Side-chain replacements in a minibinder against an Ahrensia glycosyl transferase

The target is a glycosyl transferase from Ahrensia.

Target sequence: MITVIVTVKQSDTQQLAQTLENLVSYAVEGFVQEVVVLHSGLDETTRYLAEEAGCNLVEDANDIQSVCANARGDWLLFMEAGATLASGWADIVNAHANADGGAASFRLSVSKARPLWQRFLAPQIFKQPLARGLLISKRQVRANSKKQKTPVELVRGLAVKRLRAKIIPA

Starting binder: RRFPSGVKREEFEDFLEGADGDPRAFIASSDDFSEDTASLAFFAALVLFRDNIEAFLDVLRLFRRRRRR

A model of the two together, with the target as the first chain:
């Protein structure tokens, strides 16, 4: 049903593991058809994790159009490594897709493990363009201008609905 | 090449029960370490060590050792 496209930084081993663990059961059930790791260079451990997990590694972060065109899922979910989707997200995403909804994002949630002072002192985590993720159909991406080269550029051009489902940011 | 490729839910659940909460002994030394069983062990480790990054890093080291043939 969906392809998850995860943006992964050079040393995001723990972050990628957290996101992959969050997705495992949905991939076993067939709801998540594949995970694409979008990067501009990975250290040895992070690369090995992605390869061993069976992710599709794509190094060219400036060719998002090709990534979307080659995706197996009809719907694309962009997220950052370390982010996790809160319980109940799959039913909400499935309902949105079945209603042929437009581009959408998740509501931010705060992990109870993250101290309140960290939210106050590091507000830029909550201001990242993809902190809320992006759910968009492959058809809508294909219909858009081919000028967008990155996930961030893709988000900036869209009217984005807010789903009731929550995402815990990296 | 697929996440997780060829894994049936029943086999995954059975493996989780058989691992007794820690798949590291299986990864380190099992005679039955095919691509299918390695995939089951890997994803079991992701789930079982979700709150224990140090244990999961041990799994990665064991897999690299096991895969170096």
């Amino acid at each position: 049903m969906i392809t998850v496209i995860v943006t992964v930084k050079q040393s995001d081993t723990q972050q990628l593991a957290q996101t992959l663990e969050n997705l495992v059961s949905y991939a076993v059930e067939g709801f998540v058809q594949e995970v694409v790791v979008l990067h501009s260079g990975l250290d040895e451990t992070t690369r090995y994790l992605a390869e061993e997990a069976g992710c599709n590694l794509v190094e060219d972060a400036n060719d998002i159009q090709s990534v979307c065109a080659n995706a197996r899922g009809d719907w694309l979910l962009f997220m950052e490594a370390g982010a996790t989707l809160a319980s109940g997200w799959a039913d909400i995403v499935n309902a949105h897709a079945n209603a042929d909804g437009g581009a959408a994002s998740f509501r931010l949630s705060v992990s109870k493990a993250r101290p309140l002072w960290q939210r106050f002192l590091a507000p830029q985590i909550f201001k990242q363009p993809l902190a809320r993720g992006l759910l968009i159909s492959k058809r809508q991406v294909r219909a858009n201008s081919k000028k967008q080269k990155t996930p961030v550029e893709l988000v900036r051009g869209l009217a984005v609905k807010r789903l009731r489902a929550k995402i815990i940011p990296a | 090449r697929r996440f997780p490729s060829g894994v049936k839910r029943e086999e995954f659940e059975d493996f989780l029960e058989g691992a007794d909460g820690d798949p590291r002994a299986f990864i380190a030394s099992s005679d039955d370490f095919s691509e299918d069983t390695a995939s089951l062990a890997f994803f079991a480790a992701l789930v079982l060590f979700r709150d224990n990054i140090e244990a999961f890093l041990d799994v990665l080291r064991l897999f690299r050792r096991r895969r170096r043939r």

All structures and outcomes here come from comparing computed predictions, and none is measured.

1. Q: Is the binder variant F3E+F42Y predicted to bind less or more avidly than the baseline, the best design so far?

A: Far less avidly, with no reliable placement on the target. In the starting binder, loop residue F3 packs against target L20, L23, V24, A27, V35 and A53, while F42 in helix 3 meets target L49, E52 and A53. A carboxylate probably suits the first, hydrophobic patch poorly, though the added hydroxyl at position 42 may also contribute.

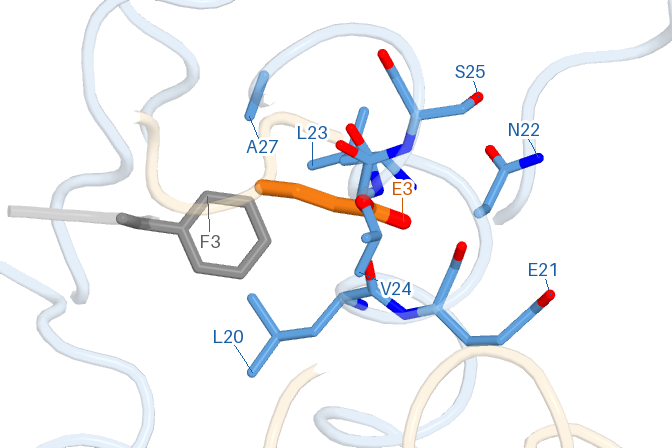
F3E is overlaid on the earlier pose near target L20, L23, V24 and A27, with the old side chain gray, the new one orange and target residues blue. Throughout, dashed lines are the polar contacts of just the one model drawn; a bond that most other predictions lack is treated as absent in the text.

2. Q: What would you expect if F3H+R64F were applied to the binder?

A: Expect much weaker binding, with no trustworthy pose. Histidine is smaller and more polar than F3, and phenylalanine cannot keep the salt bridge from R64, in helix 4, to target E44. Either replacement could be responsible.

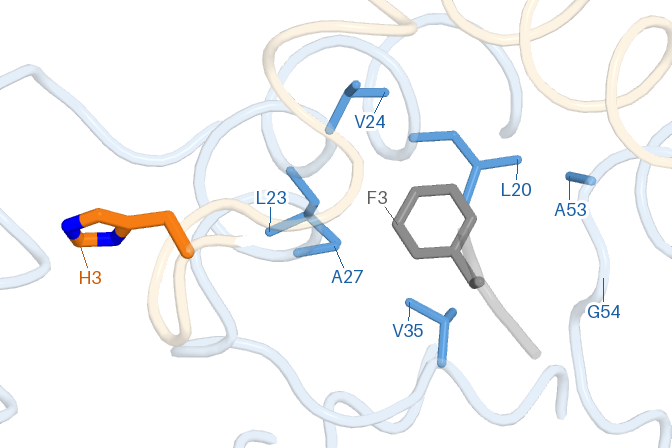
F3H is overlaid on the earlier pose among target L20, L23, V24, A27, V35 and A53.

3. Q: Would you expect L57A+R64Q to destabilise the binder–target complex?

A: Yes, the predicted loss is large, and the pose becomes uncertain. In helix 4, L57 only grazes target T13, whereas R64 lies against target Y48 and pairs with target E44. Losing that charge pair is a plausible cause, but shortening the leucine could matter too.

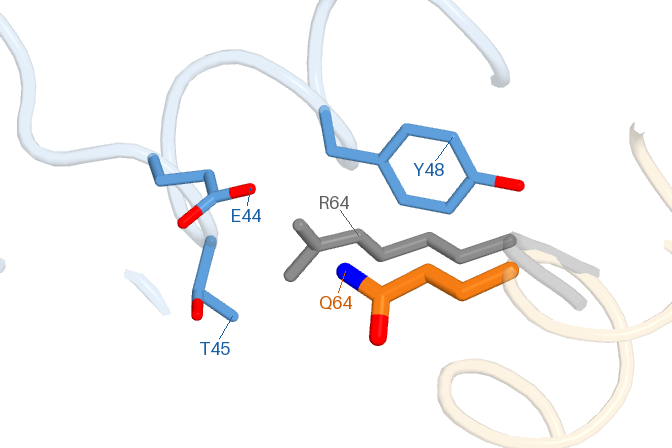
R64Q is shown with target E44, T45 and Y48.

4. Q: Does the modelled F43V variant bind less or more avidly than the baseline?

A: Far less avidly, by prediction. F43 in helix 3 rests on target V24 and A53, and with valine the binder finds no dependable pose. A short, branched side chain probably cannot fill the ring's space against these small hydrophobic residues.

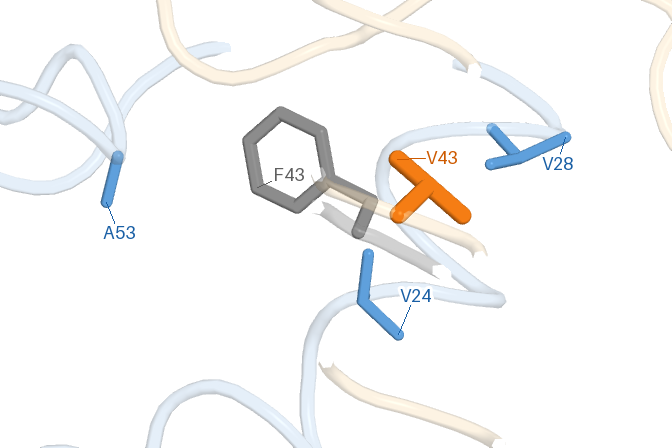
F43V is shown with target V24, V28 and A53.

5. Q: What would you expect from applying R1N?

A: Expect roughly unchanged binding, so the starting design remains the baseline. The terminal R1 skims target G54, and asparagine skims target E51 and G54. Neither seems to contribute much.

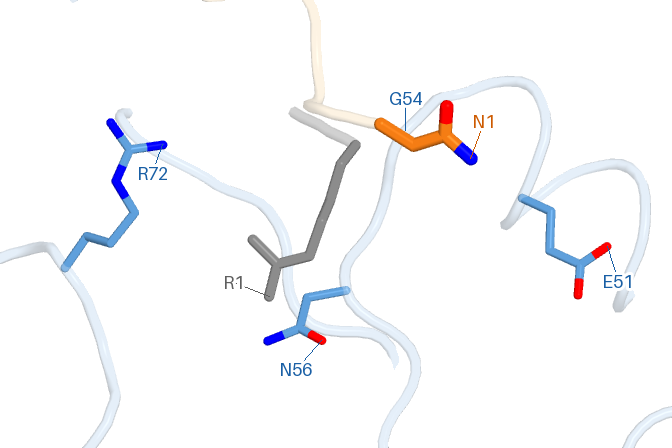
R1N is shown with target E51, G54, N56 and R72.

6. Q: Would you expect I53F to destabilise the complex?

A: No, the complex is predicted to be stabilised, and I53F enters the baseline. In helix 4, isoleucine packs against target Q14, while phenylalanine reaches both T13 and Q14 of the target. The larger ring may cover more surface. Elsewhere, binder V7 gains contact with target V28.

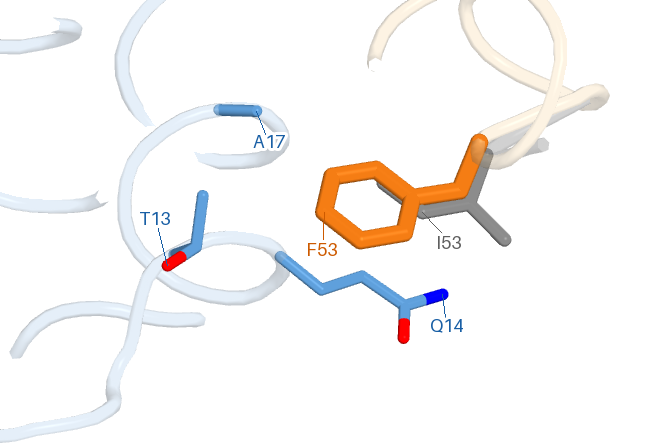
I53F is shown with target T13, Q14 and A17.

7. Q: Is R1Q+L57R predicted to bind less or more avidly than the baseline?

A: Less avidly, so neither replacement is kept. Position 1 still only brushes the target. L57 lightly touches target T13 and T45, but arginine makes no lasting contact, and binder V7 loses target V28. The tolerance of R1N suggests L57R as the cause, without isolating it.

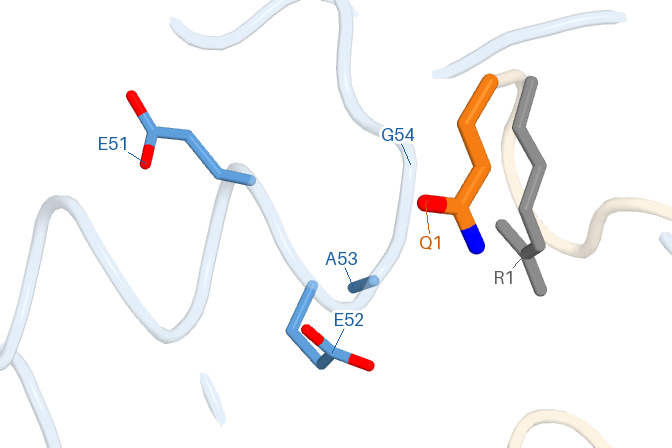
R1Q is shown with target E51, E52, A53 and G54.

8. Q: What would you expect if the binder carried F63M?

A: Expect about the same binding, so F63 stays. This helix 4 ring lies against target Y48 and E52, and methionine keeps only the latter. Binder V7 also loses target V28, and binder R50 its salt bridge to target E21. The contacts do not explain why these losses are tolerated.

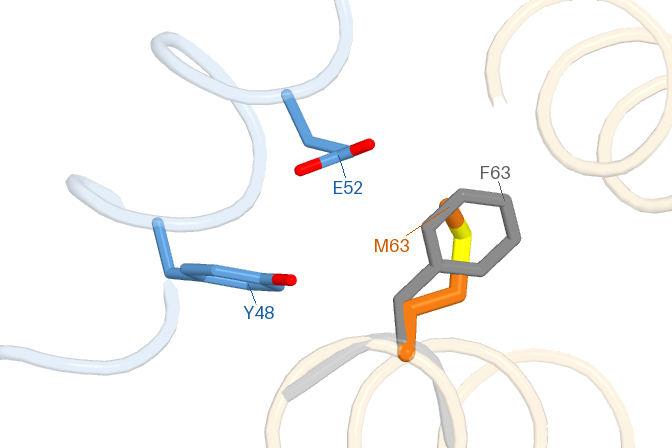
F63M is shown with target Y48 and E52.

9. Q: Would you expect R2Y+F42L to destabilise the complex?

A: Yes, severely, according to the prediction. Loop residue R2 packs against target R72 despite their like charges, whereas tyrosine only skims target Q33, E34, G54 and R72. Leucine at 42 keeps target E52 and A53 but loses target L49. Reduced packing at either position may outweigh a new contact between binder F12 and target V28.

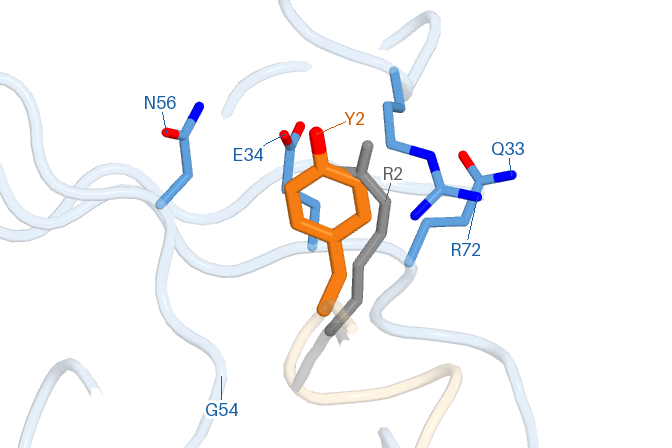
R2Y is shown with target Q33, E34, G54, N56 and R72.

10. Q: Can you tell whether V7I should bind less or more avidly than the baseline?

A: More avidly, the prediction says, and it is carried forward. Both side chains pack against target V28 from the binder's first loop. Isoleucine's extra carbon plausibly makes that hydrophobic contact snugger.

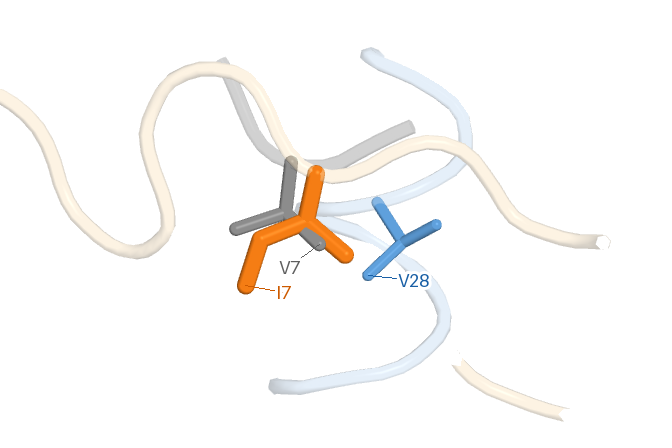
V7I is shown with target V28.

11. Q: What would you expect from P4G+E17A?

A: Expect stronger binding, and both join the baseline. Loop residue P4 rests on target A27, while glycine only brushes target A27, V28 and A53. Binder position 17, in helix 1, has no steady target contact either way. Glycine might relax the loop beside F3, or alanine might favour the helix, but the contacts do not explain the gain.

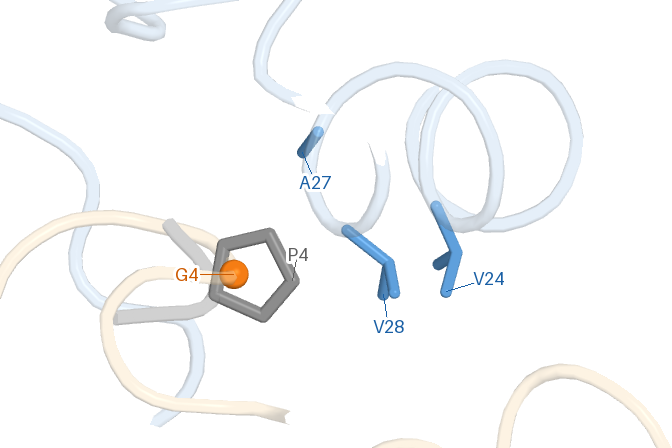
P4G is shown with target V24, A27 and V28.

12. Q: Would you expect S39R+R64K to destabilise the complex?

A: No, predicted stability rises, and both are kept. Position 39 in helix 3 makes no lasting target contact before or after. Lysine at 64 retains the salt bridge to target E44 and packing against target Y48, but gives up arginine's packing on that glutamate and hydrogen bond to its backbone. Binder L46 also loses target L20 and E21, so the source of the gain is unclear.

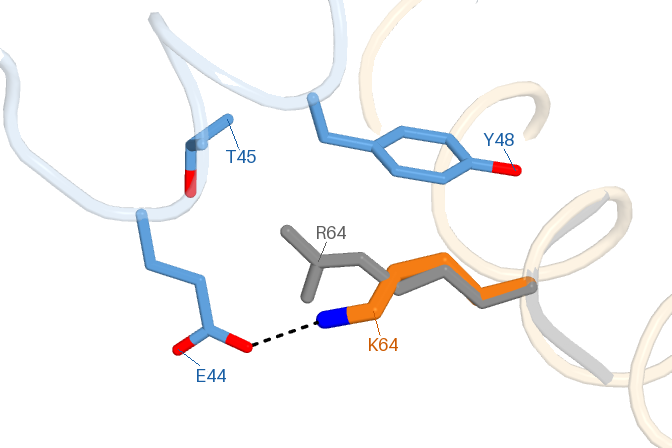
R64K is shown with target E44, T45 and Y48.

13. Q: Is A38V predicted to bind less or more avidly than the baseline?

A: Less avidly, so A38 stays. Neither residue steadily touches the target. Binder L46 regains target L20 and E21, and K64 gains a backbone hydrogen bond with target Y48, while binder R67 loses packing against target E52. The cost may be indirect, since valine generally suits helices less well than alanine and this position lies in helix 3.

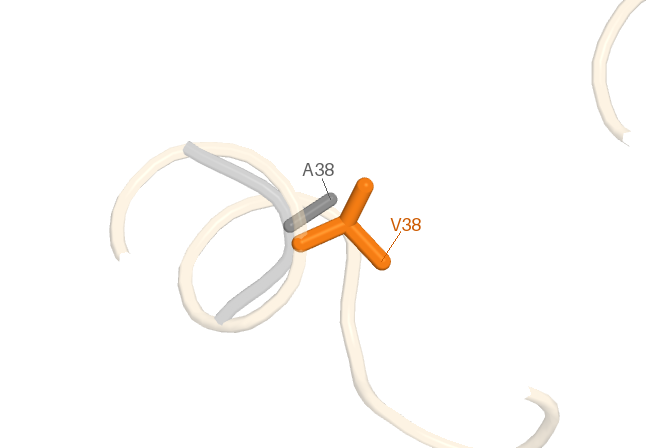
A38V is shown with no target residue close enough to draw.

14. Q: What would you expect if F53H were applied?

A: Expect roughly unchanged binding, so F53 remains. Histidine covers the same target residues, T13 and Q14, and binder L46 regains target L20. Together with I53F, this suggests that a flat ring matters more here than hydrophobicity.

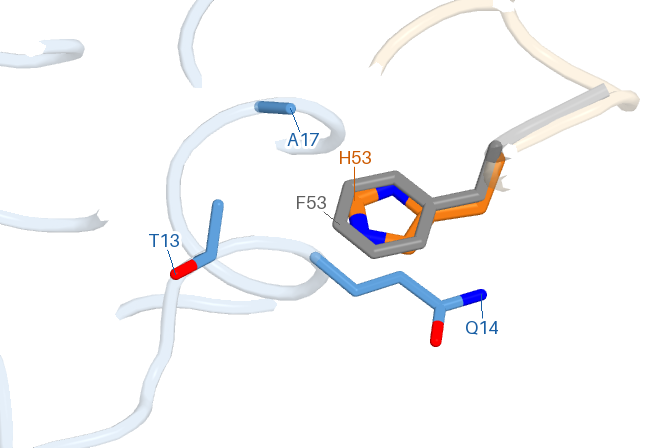
F53H is shown with target T13, Q14 and A17.

15. Q: Would you expect R50Y to destabilise the complex?

A: Yes, the modelled complex is much less stable. Loop residue R50 packs against target E21 and forms a salt bridge with it. Tyrosine keeps only the packing, and renewed contacts from binder L46 to target L20 and E21 do not compensate. The positive charge probably matters, although F63M loses the bridge without evident cost, so that bond alone is an incomplete explanation.

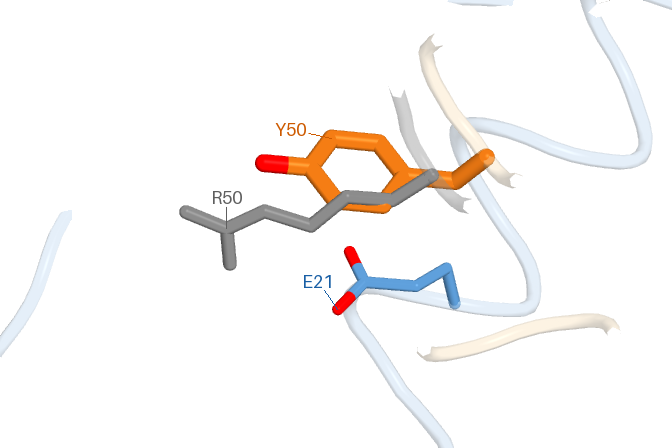
R50Y is shown with target E21.

16. Q: Should F42E bind less or more avidly than the baseline?

A: Far less avidly in the prediction, which yields no reliable pose. The ring that covers target L49, E52 and A53 gives way to a carboxylate, which probably both sacrifices hydrophobic packing and repels target E52.

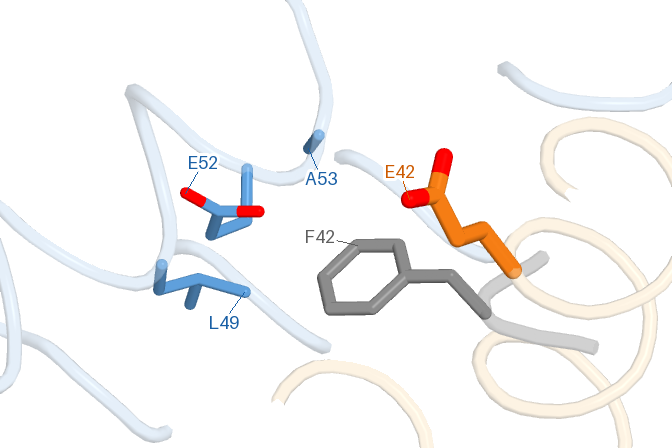
F42E is shown with target L49, E52 and A53.

17. Q: What would you expect from G18A+A38V?

A: Expect weaker binding, so neither is kept. Positions 18, in helix 1, and 38 lack steady target contacts throughout. Binder L46 gains target L20, E21 and V24, while R67 again loses packing against target E52. The result resembles A38V alone, so G18A apparently offers no rescue.

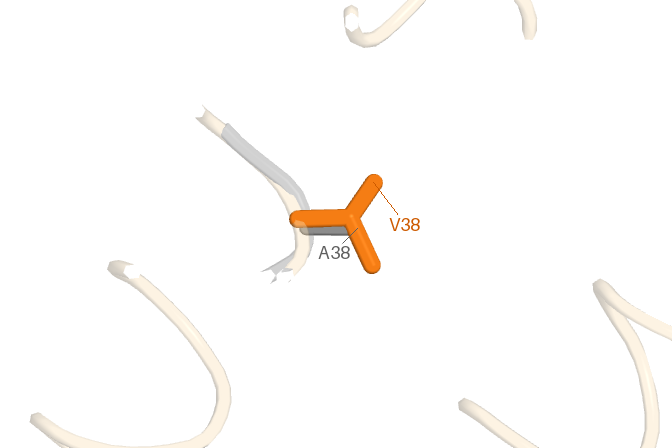
A38V is shown without target residues, as none lies close enough.

18. Q: Would you expect L60E to destabilise the complex?

A: Yes, a large loss is predicted. Both side chains reach target Y48 from helix 4, but with glutamate, binder F56, F63 and R67 lose packing against target A17, Y48 and E52, respectively. A negative charge facing the target helix that bears E44 and E52 may unsettle this whole stretch.

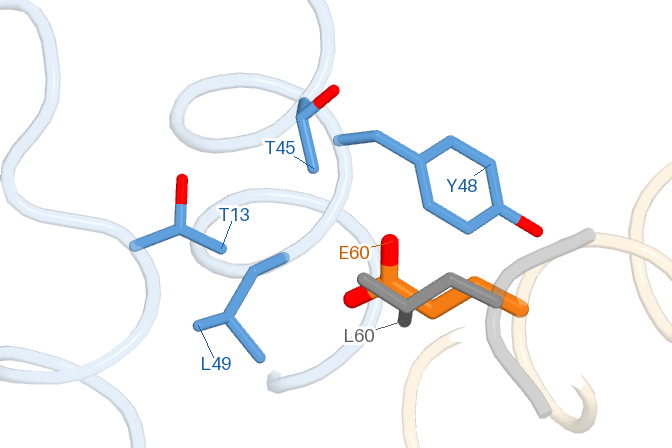
L60E is shown with target T13, T45, Y48 and L49.

19. Q: Is R61E predicted to bind less or more avidly than the baseline?

A: About equally avidly, so R61 stays. Neither side chain at this helix 4 position holds a target contact, which probably explains why glutamate is tolerated here but not at position 60.

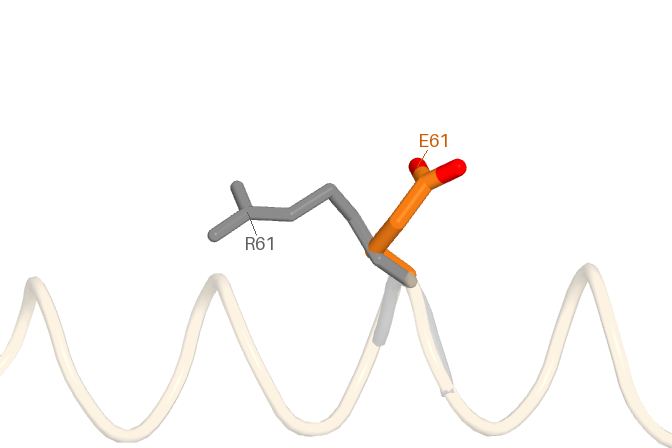
R61E is shown with no target residue near enough to draw.

The best design overall carries P4G+V7I+E17A+S39R+I53F+R64K. It is predicted to bind far better than the starting binder, with a confidently modelled interface.

Final binder: RRFGSGIKREEFEDFLAGADGDPRAFIASSDDFSEDTARLAFFAALVLFRDNFEAFLDVLRLFKRRRRR

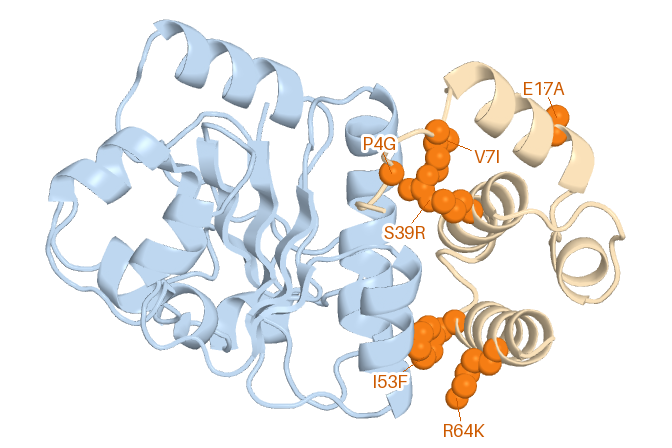
The final complex shows the target in pale blue, the binder in pale orange and side chains that differ from the start as orange spheres.

The predictions favour large hydrophobic side chains at the centre of the interface: binder F3 in the patch around target L20, V24 and A27, F42 against target L49, E52 and A53, F43 against target V24 and A53, and L60 against target Y48. Single replacements support positions 42, 43 and 60, while the case for F3 rests on its contacts and on paired replacements. Around this centre, they favour isoleucine at binder position 7, against target V28, and an aromatic ring at 53, against target T13 and Q14.

They also favour positive charges facing the target's glutamates: binder R50 at target E21, lysine or arginine at 64 for target E44, and possibly R67, which is never replaced, at target E52. Binder G4, A17 and R39 belong to favourable pairs, but their separate value is unknown, and positions 1 and 61 appear tolerant. The predictions argue against glutamate at hydrophobic contact positions, against shrinking F43, against tyrosine at 50, and against valine at 38, even though it makes no steady contact with the target.